# Reshaping a minibinder against a Spiroplasma AraC family regulator

The surface this binder covers is a largely helical patch of aromatic and aliphatic side chains, bordered by asparagines and lysines. It belongs to an AraC family transcriptional regulator from Spiroplasma, and the sequence here may be just one domain of that protein.

Target: MKKLKSIFTINRGIIISRHEHFENNCPNCKSNTYFIKQQWNYESKKFCIQINKKFITQKGDILIKTNYPFKIKYIKDNENLVVSANHIIIKSSLVANLIDTEELSIFLEKKLINPFLKAVNNFENKYSKTLNKNIIENFKINIIDFKNKMRKRKVNNKDEVVKTKNYLDKKILSINDLLEQKVLNQKQFDELKNEIIDILFN

Starting binder, 85 residues: SEEERRKRLAERLLRAARRVQREAGKGSSSEKIRSLFAKLKKDIEELYASLDDDQKKILSQLLDSAKTPEDVASGAIFFVETFQD

Folding the sequences together gives this model.
């Protein structure tokens, strides 16, 4: 069993009003973005700064509405939505691409989101309750249950397998260099190597 | 074993929490609910002492905004069922 935070990058969204563009002729504007707001509605907003990619949805991400009523959504398309502060995004990654995040989203709805909603549903102050980030981050899954089976059968998945292997090889080479330079001791090296291997193969 | 001890504590806590919910739902006297809640609080305190720092934070956050014995019971049940075994 592994905590979600050990497998995925998990981020709370940004406070939109703090970053929203208020002037038509702002010389610092770089992009237009969308965000998910109440009831999963979309709005377009302009920002004076480039929004960090970790707050922008892409295909394979999981989006969780953290205010009542709590909801979860698998992101099927690259819509470049800026995630607002009343949401949590579970980012897919090269390592996590070996995991079926659509199946994971269904499991999380049944085993985390719905049970939390049930626990809160009778509270007098239920509308002010939030699903905290650390509840999501510390929820444990069995990675083997969500292994992406489609990768074994796709001829055209060769590039993603190569990218994942190359990423792992670079990570292992980097920590081996640190061990050789005595920045890491052997115990620290073994722990990091096992974490890298465990993400993909356990 | 320590694992069996944790399991017994979790089961005792669940029984205490469900009793608080059941008796409050029946409209039992405030004195009876207070007595049952005192037992639940002791089980929660024992559980809290056994938790790691991440789990202590989660349990504290679940209970910080709880205003009634029933709310505390609901939060404790969710915590045990989600994060204990």
């Amino acid at each position: 069993m592994k905590k979600l935070k050990s497998i995925f990058t998990i981020n709370r969204g940004i406070i939109i009003s703090r970053h929203e563009h208020f002037e038509n002729n702002c010389p610092n504007c770089k992009s237009n973005t969308y965000f998910i707001k109440q009831q999963w509605n979309y709005e377009s907003k302009k920002f004076c700064i480039q929004i960090n990619k970790k707050f922008i949805t892409q295909k394979g991400d999981i989006l969780i509405k953290t205010n009542y009523p709590f909801k979860i959504k698998y992101i099927k398309d690259n819509e470049n939505l800026v995630v607002s502060a009343n949401h949590i995004i579970i980012k897919s990654s090269l390592v996590a691409n070996l995991i079926d995040t659509e199946e994971l989203s269904i499991f999380l709805e049944k085993k985390l989101i719905n049970p939390f909603l049930k626990a809160v549903n009778n509270f007098e102050n239920k509308y002010s309750k939030t699903l905290n980030k650390n509840i999501i981050e510390n929820f444990k899954i069995n990675i083997i249950d969500f292994k992406n089976k489609m990768r074994k059968r796709k001829v055209n998945n060769k590039d993603e397998v190569v990218k994942t292997k190359n990423y792992l090889d670079k990570k292992i080479l980097s920590i081996n260099d640190l061990l050789e330079q005595k920045v890491l001791n052997q115990k620290q090296f073994d722990e990091l190597k096992n974490e890298i291997i465990d993400i993909l193969f356990n | 074993s320590e694992e069996e001890r944790r399991k017994r504590l979790a089961e005792r806590l669940l029984r205490a929490a469900r009793r608080v919910q059941r008796e409050a739902g029946k409209g039992s006297s405030s004195e009876k609910i207070r007595s049952l809640f005192a037992k639940l609080k002791k089980d929660i305190e024992e559980l809290y002492a056994s938790l790691d720092d991440d789990q202590k934070k989660i349990l504290s956050q679940l209970l910080d905004s709880a205003k009634t014995p029933e709310d505390v019971a609901s939060g404790a049940i969710f915590f045990v069922e989600t994060f204990q075994d």

All structures and binding changes described here are computed predictions, not laboratory observations.

The binder docks mainly through its third and fourth helices. On helix 3, D54 forms salt bridges with target K3 and K5, I58 nestles against target N134, I135 and N138, and L62 meets target F116. On helix 4, F78 covers target P115, F116, A119 and I135. Each mutant is compared with the incumbent, the best design so far.

## 1. S65D, D71N, F83S

Together, S65D, D71N and F83S leave computed binding about level. In the loop before helix 4, D65 turns a hydrogen bond with target K129 into a salt bridge. On helix 4, N71 bonds to the backbone of target N122, but S83 gives up the phenylalanine's contact with target I135 and N138. Gains and losses may cancel, and the incumbent stays.

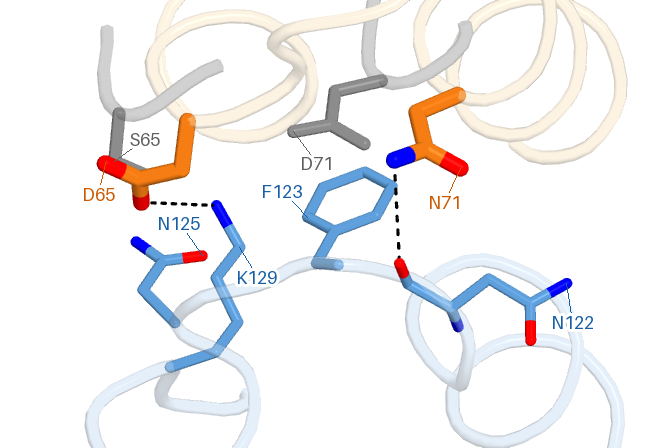
S65D and D71N, with old side chains in gray, new ones in orange, and target N122, F123, N125 and K129 in blue. Each close-up shows one of several predicted models, with close polar atoms joined by dashes; the text goes by what most predictions agree on, which may be fewer bonds.

## 2. D54E, I58V, Q61M

The mutant with D54E, I58V and Q61M underperforms badly in silico. Along helix 3, it lengthens the acid facing target K3 and K5, trims a hydrophobic side chain and removes the amide that bonded to target N134. No reliable binding pose emerges, and the three effects cannot be separated.

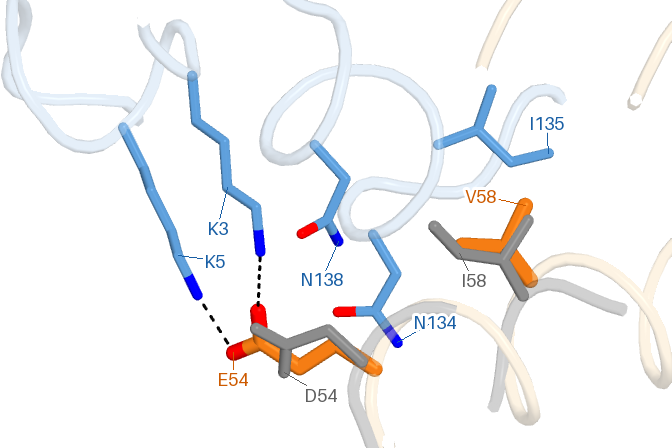
D54E and I58V beside target K3, K5, N134, I135 and N138.

## 3. K57H, D71I

With K57H and D71I, computed binding goes down sharply. Binder position 57, on helix 3, still only grazes target N134, and position 71 still rests against target F123. Elsewhere, Q61 loses its hydrogen bond to target N134 and F78 leaves target I135. The mutated residues' own contacts do not explain the drop.

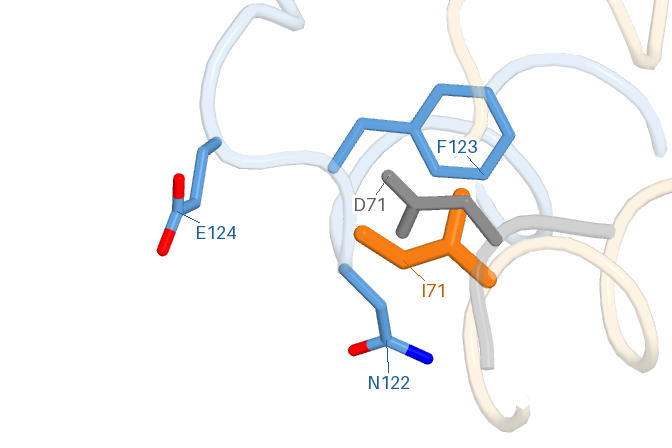
D71I with target N122, F123 and E124.

## 4. K57E, L62W

Pairing K57E with L62W is computed to be strongly unfavorable. E57 stays at the fringe, while the tryptophan on helix 3 reaches beyond target F116 to A119, V120 and F123. Binder Q61, however, loses touch with target N132. The bulky ring may disturb the fit, or the charge reversal may be costly.

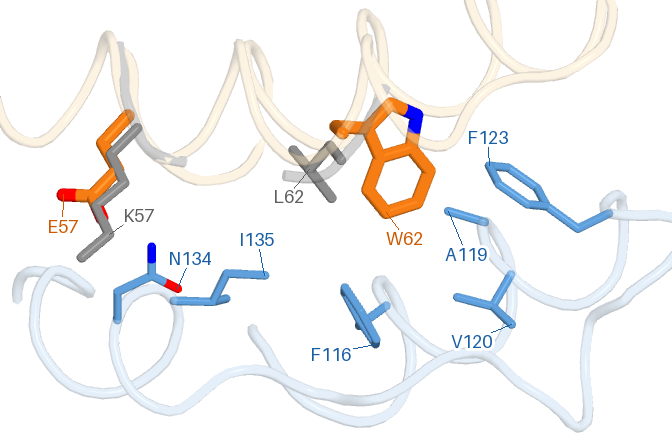
L62W and K57E among target F116, A119, V120, F123, N134 and I135.

## 5. Q61E, L62G, F78M

Q61E, L62G and F78M are predicted to destabilize the complex severely, leaving the binder's placement uncertain. Both L62 and F78 lay against target F116. Glycine removes one side chain and tends to weaken helices, while methionine replaces the other's flat ring, so eroded hydrophobic packing is a plausible cause.

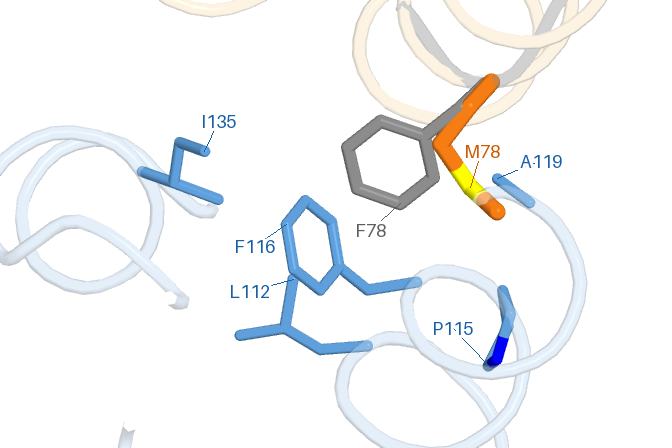
F78M overlaid on the incumbent's pose, with target L112, P115, F116, A119 and I135.

## 6. D54E, I58Q, D71N

Computed binding goes far down with D54E, I58Q and D71N, and no dependable docking is found. Glutamine puts a polar amide where isoleucine met target I135, and the longer acid may suit target K3 and K5 less well. D71N appeared in a neutral mutant, making it a weaker suspect.

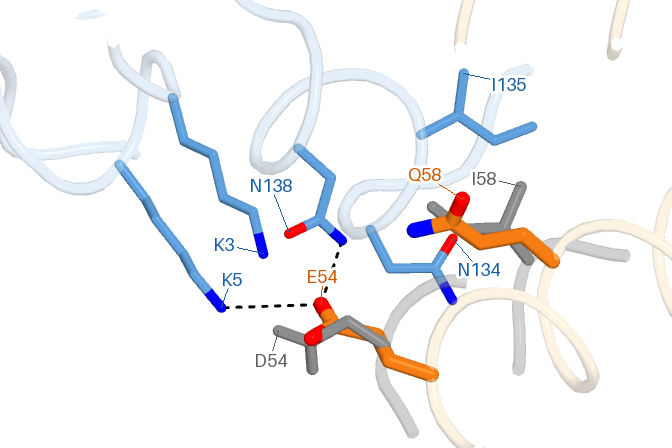
D54E and I58Q near target K3, K5, N134, I135 and N138.

## 7. A49E, Q55R

The combination of A49E and Q55R underperforms in silico. Neither original residue holds a steady contact with the target, nor does E49 on helix 2. On helix 3, R55 brings a positive charge near target K140, which suggests repulsion. Binder F78 also slips off target I135.

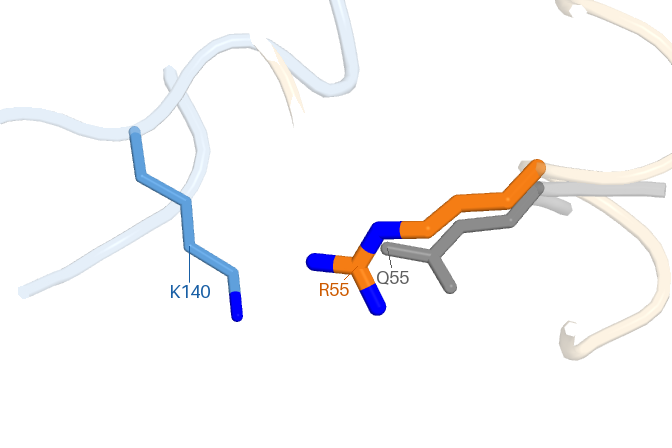
Q55R and target K140.

## 8. I58H, Q61H

Introducing I58H and Q61H is computed to be highly unfavorable. The original residues fitted along target N132, N134, I135 and N138, whereas the mutant has no trustworthy pose. Rigid, polar rings may be poor substitutes for an aliphatic side chain and a flexible amide here.

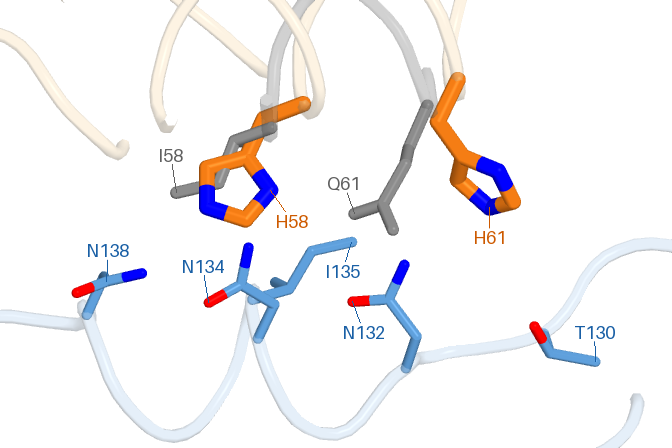
I58H and Q61H alongside target T130, N132, N134, I135 and N138.

## 9. I58M, F83D

I58M with F83D sends computed binding steeply down, and the binder cannot be placed with confidence. Both original side chains leaned on target I135 and N138. Putting a carboxylate beside that isoleucine is probably costly, though the longer methionine may contribute.

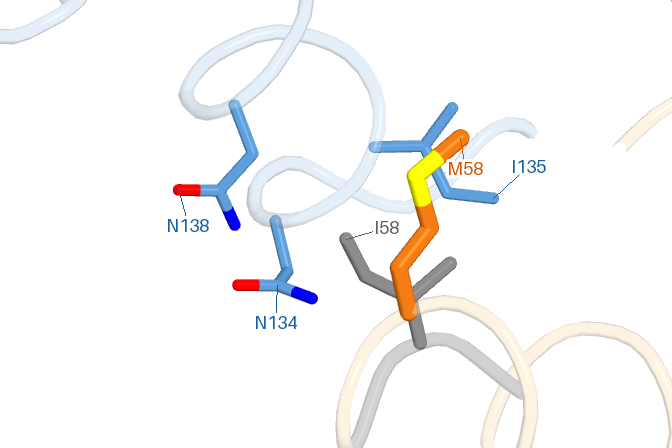
I58M facing target N134, I135 and N138.

## 10. G25A, I58V

The mutant carrying G25A and I58V outperforms the starting design in silico and becomes the incumbent. Valine, smaller but still branched, keeps the contacts with target N134, I135 and N138. Elsewhere, binder A66 meets target F123 and D71 bonds to the backbone of target E124.

A25 has no lasting target contact, though alanine could steady helix 1, so either mutation may be responsible. The result also suggests that I58V alone did not sink mutant 2.

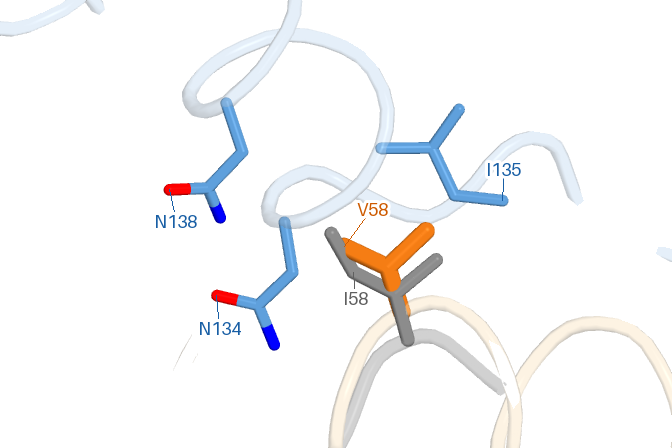
I58V against target N134, I135 and N138.

## 11. V58F, S74W, T82L

Adding V58F, S74W and T82L is predicted to destabilize the complex greatly. All three enlarge side chains already touching the target: V58 at I135 and its neighbors, S74 at A119, and T82 at F139. Crowding is a reasonable guess, but there is no reliable pose to inspect.

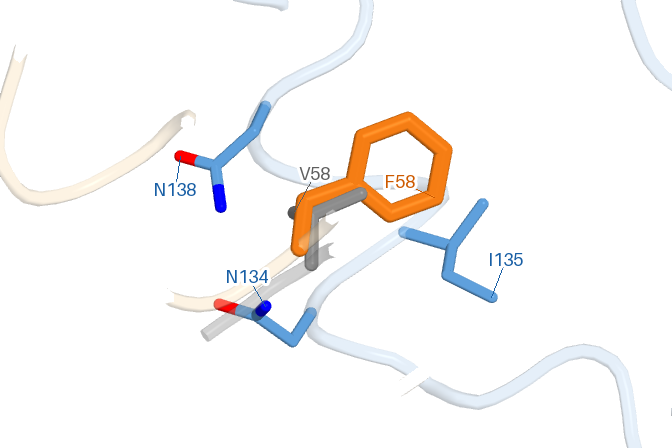
V58F with target N134, I135 and N138.

## 12. L62D, A66W

With L62D and A66W, the binder underperforms by a wide margin in silico and finds no convincing orientation. Aspartate brings a charge to where leucine met target F116, while tryptophan adds bulk to the loop beside target F123. Either could spoil the fit against these rings.

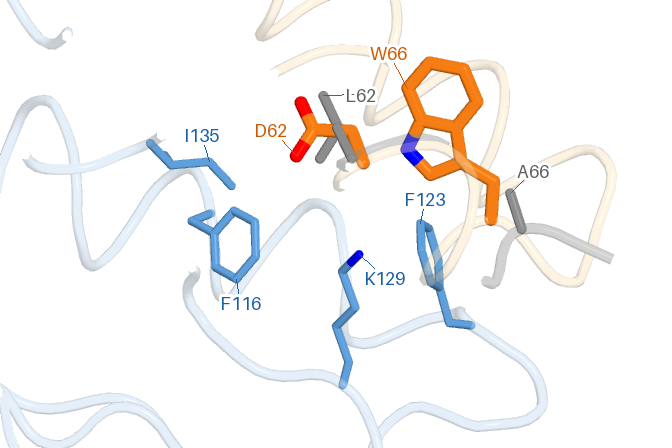
L62D and A66W overlaid on the incumbent's pose, with target F116, F123, K129 and I135.

## 13. D54Y, D64T, D71I

The trio D54Y, D64T and D71I is computed to be very unfavorable, and its docking is uncertain. It removes the acids that paired D54 with target K3 and K5, loop residue D64 with target K129, and D71 with the backbone of target E124. Lost charge complementarity is a likely factor.

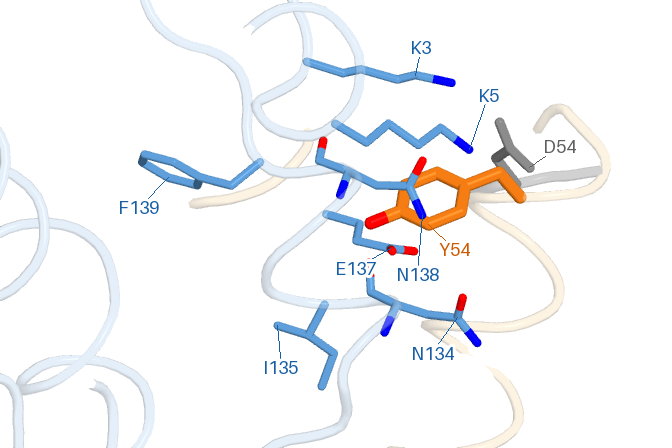
D54Y overlaid on the incumbent's pose, with target residues including K3, K5 and N138.

## 14. D71N, T82V

D71N and T82V make little difference to computed binding. N71 stays against target F123 and hydrogen bonds to target E124 and the N122 backbone. Valine, shaped much like threonine, keeps the contact with target F139. Neither mutation is carried forward.

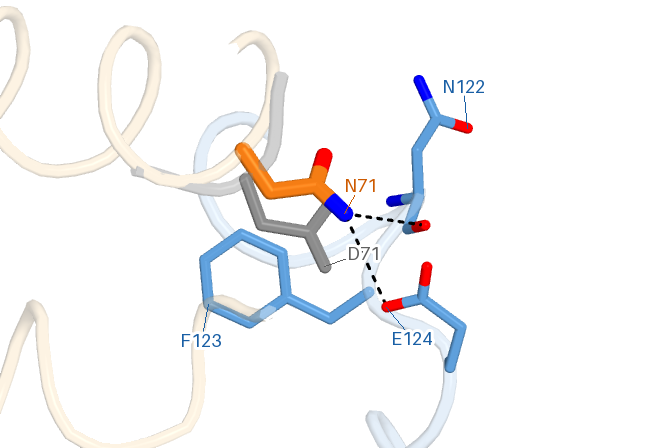
D71N beside target N122, F123 and E124.

## 15. Q61D, S65G, D71E

Computed binding goes up with Q61D, S65G and D71E, and all three join the incumbent. The shorter D61 hydrogen bonds to target N132 as well as N134. G65 loses serine's bond to target K129 but keeps a backbone bond to target N125, and binder D64 gains a backbone bond to K129, perhaps because glycine lets the loop adjust.

E71 retains its contacts with target F123 and E124, despite approaching the latter's negative charge. No single mutation can take the credit.

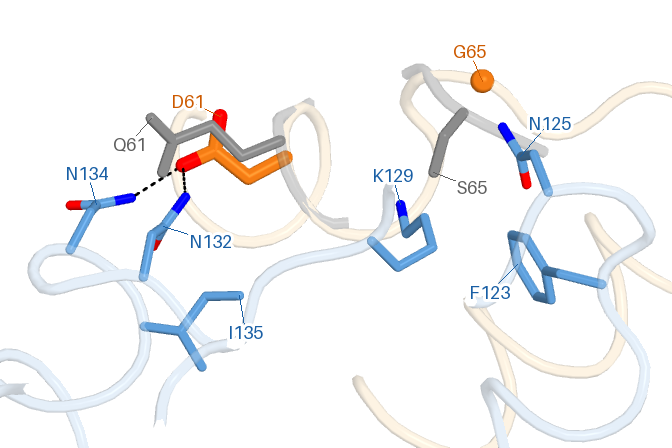
Q61D and S65G with target F123, N125, K129, N132, N134 and I135.

## 16. G75M, F83Y

G75M and F83Y are predicted to stabilize the complex, and both are kept. On helix 4, where glycine made no steady contact, M75 reaches target F116, A119 and F123, apparently filling unused hydrophobic space. Y83 preserves the ring's packing against target I135, N138 and F139 and adds a hydrogen bond to the I135 backbone. Together they seem to outweigh the lost contacts of G65 with target N125 and F78 with target A119.

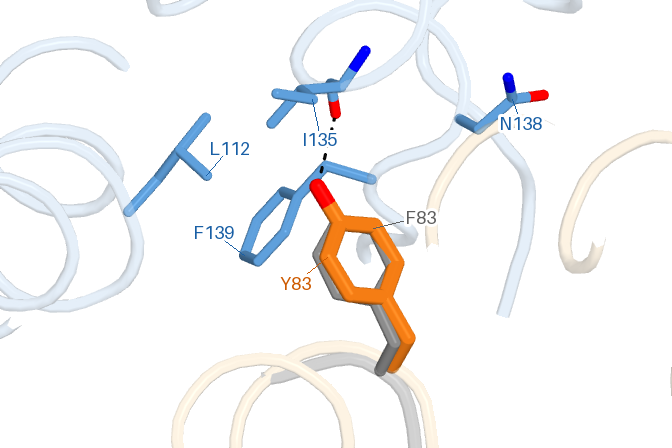
F83Y among target L112, I135, N138 and F139.

## What this target wants

The best design is mutant 16, which carries G25A, I58V, Q61D, S65G, D71E, G75M and F83Y and far outperforms the start in silico.

Final binder: SEEERRKRLAERLLRAARRVQREAAKGSSSEKIRSLFAKLKKDIEELYASLDDDQKKVLSDLLDGAKTPEEVASMAIFFVETYQD

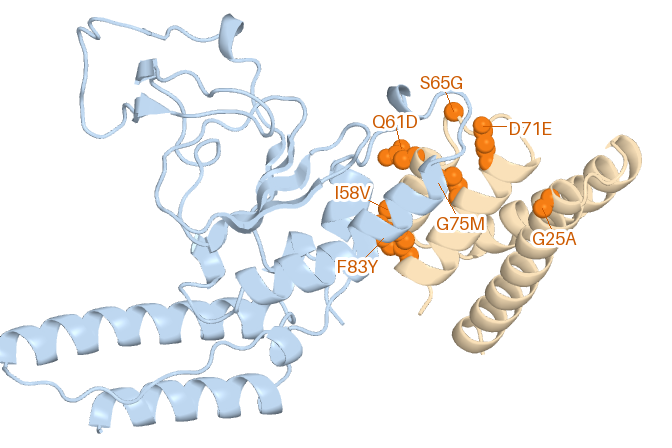
The final complex, with the target in pale blue, the binder in pale orange and side chains changed from the start as orange spheres.

The predictions favor a hydrophobic center, with binder L62, M75 and F78 around target F116, and an aromatic residue at 83 against target I135 and F139. They favor compact side chains nearby: valine or isoleucine at 58, alanine at 66, serine at 74, and threonine or valine at 82. At the rim, they favor aspartate at 54 for target K3 and K5, a hydrogen bonding residue at 61 for target N132 and N134, a loop that engages target K129, and a polar residue at 71.

Because every mutant combined several changes, the warnings are tentative. The predictions argue against large or polar residues at binder position 58, glycine, aspartate or tryptophan at 62, isoleucine at 71, positive charge near target K140, and stripping away the acids that face the target's lysines.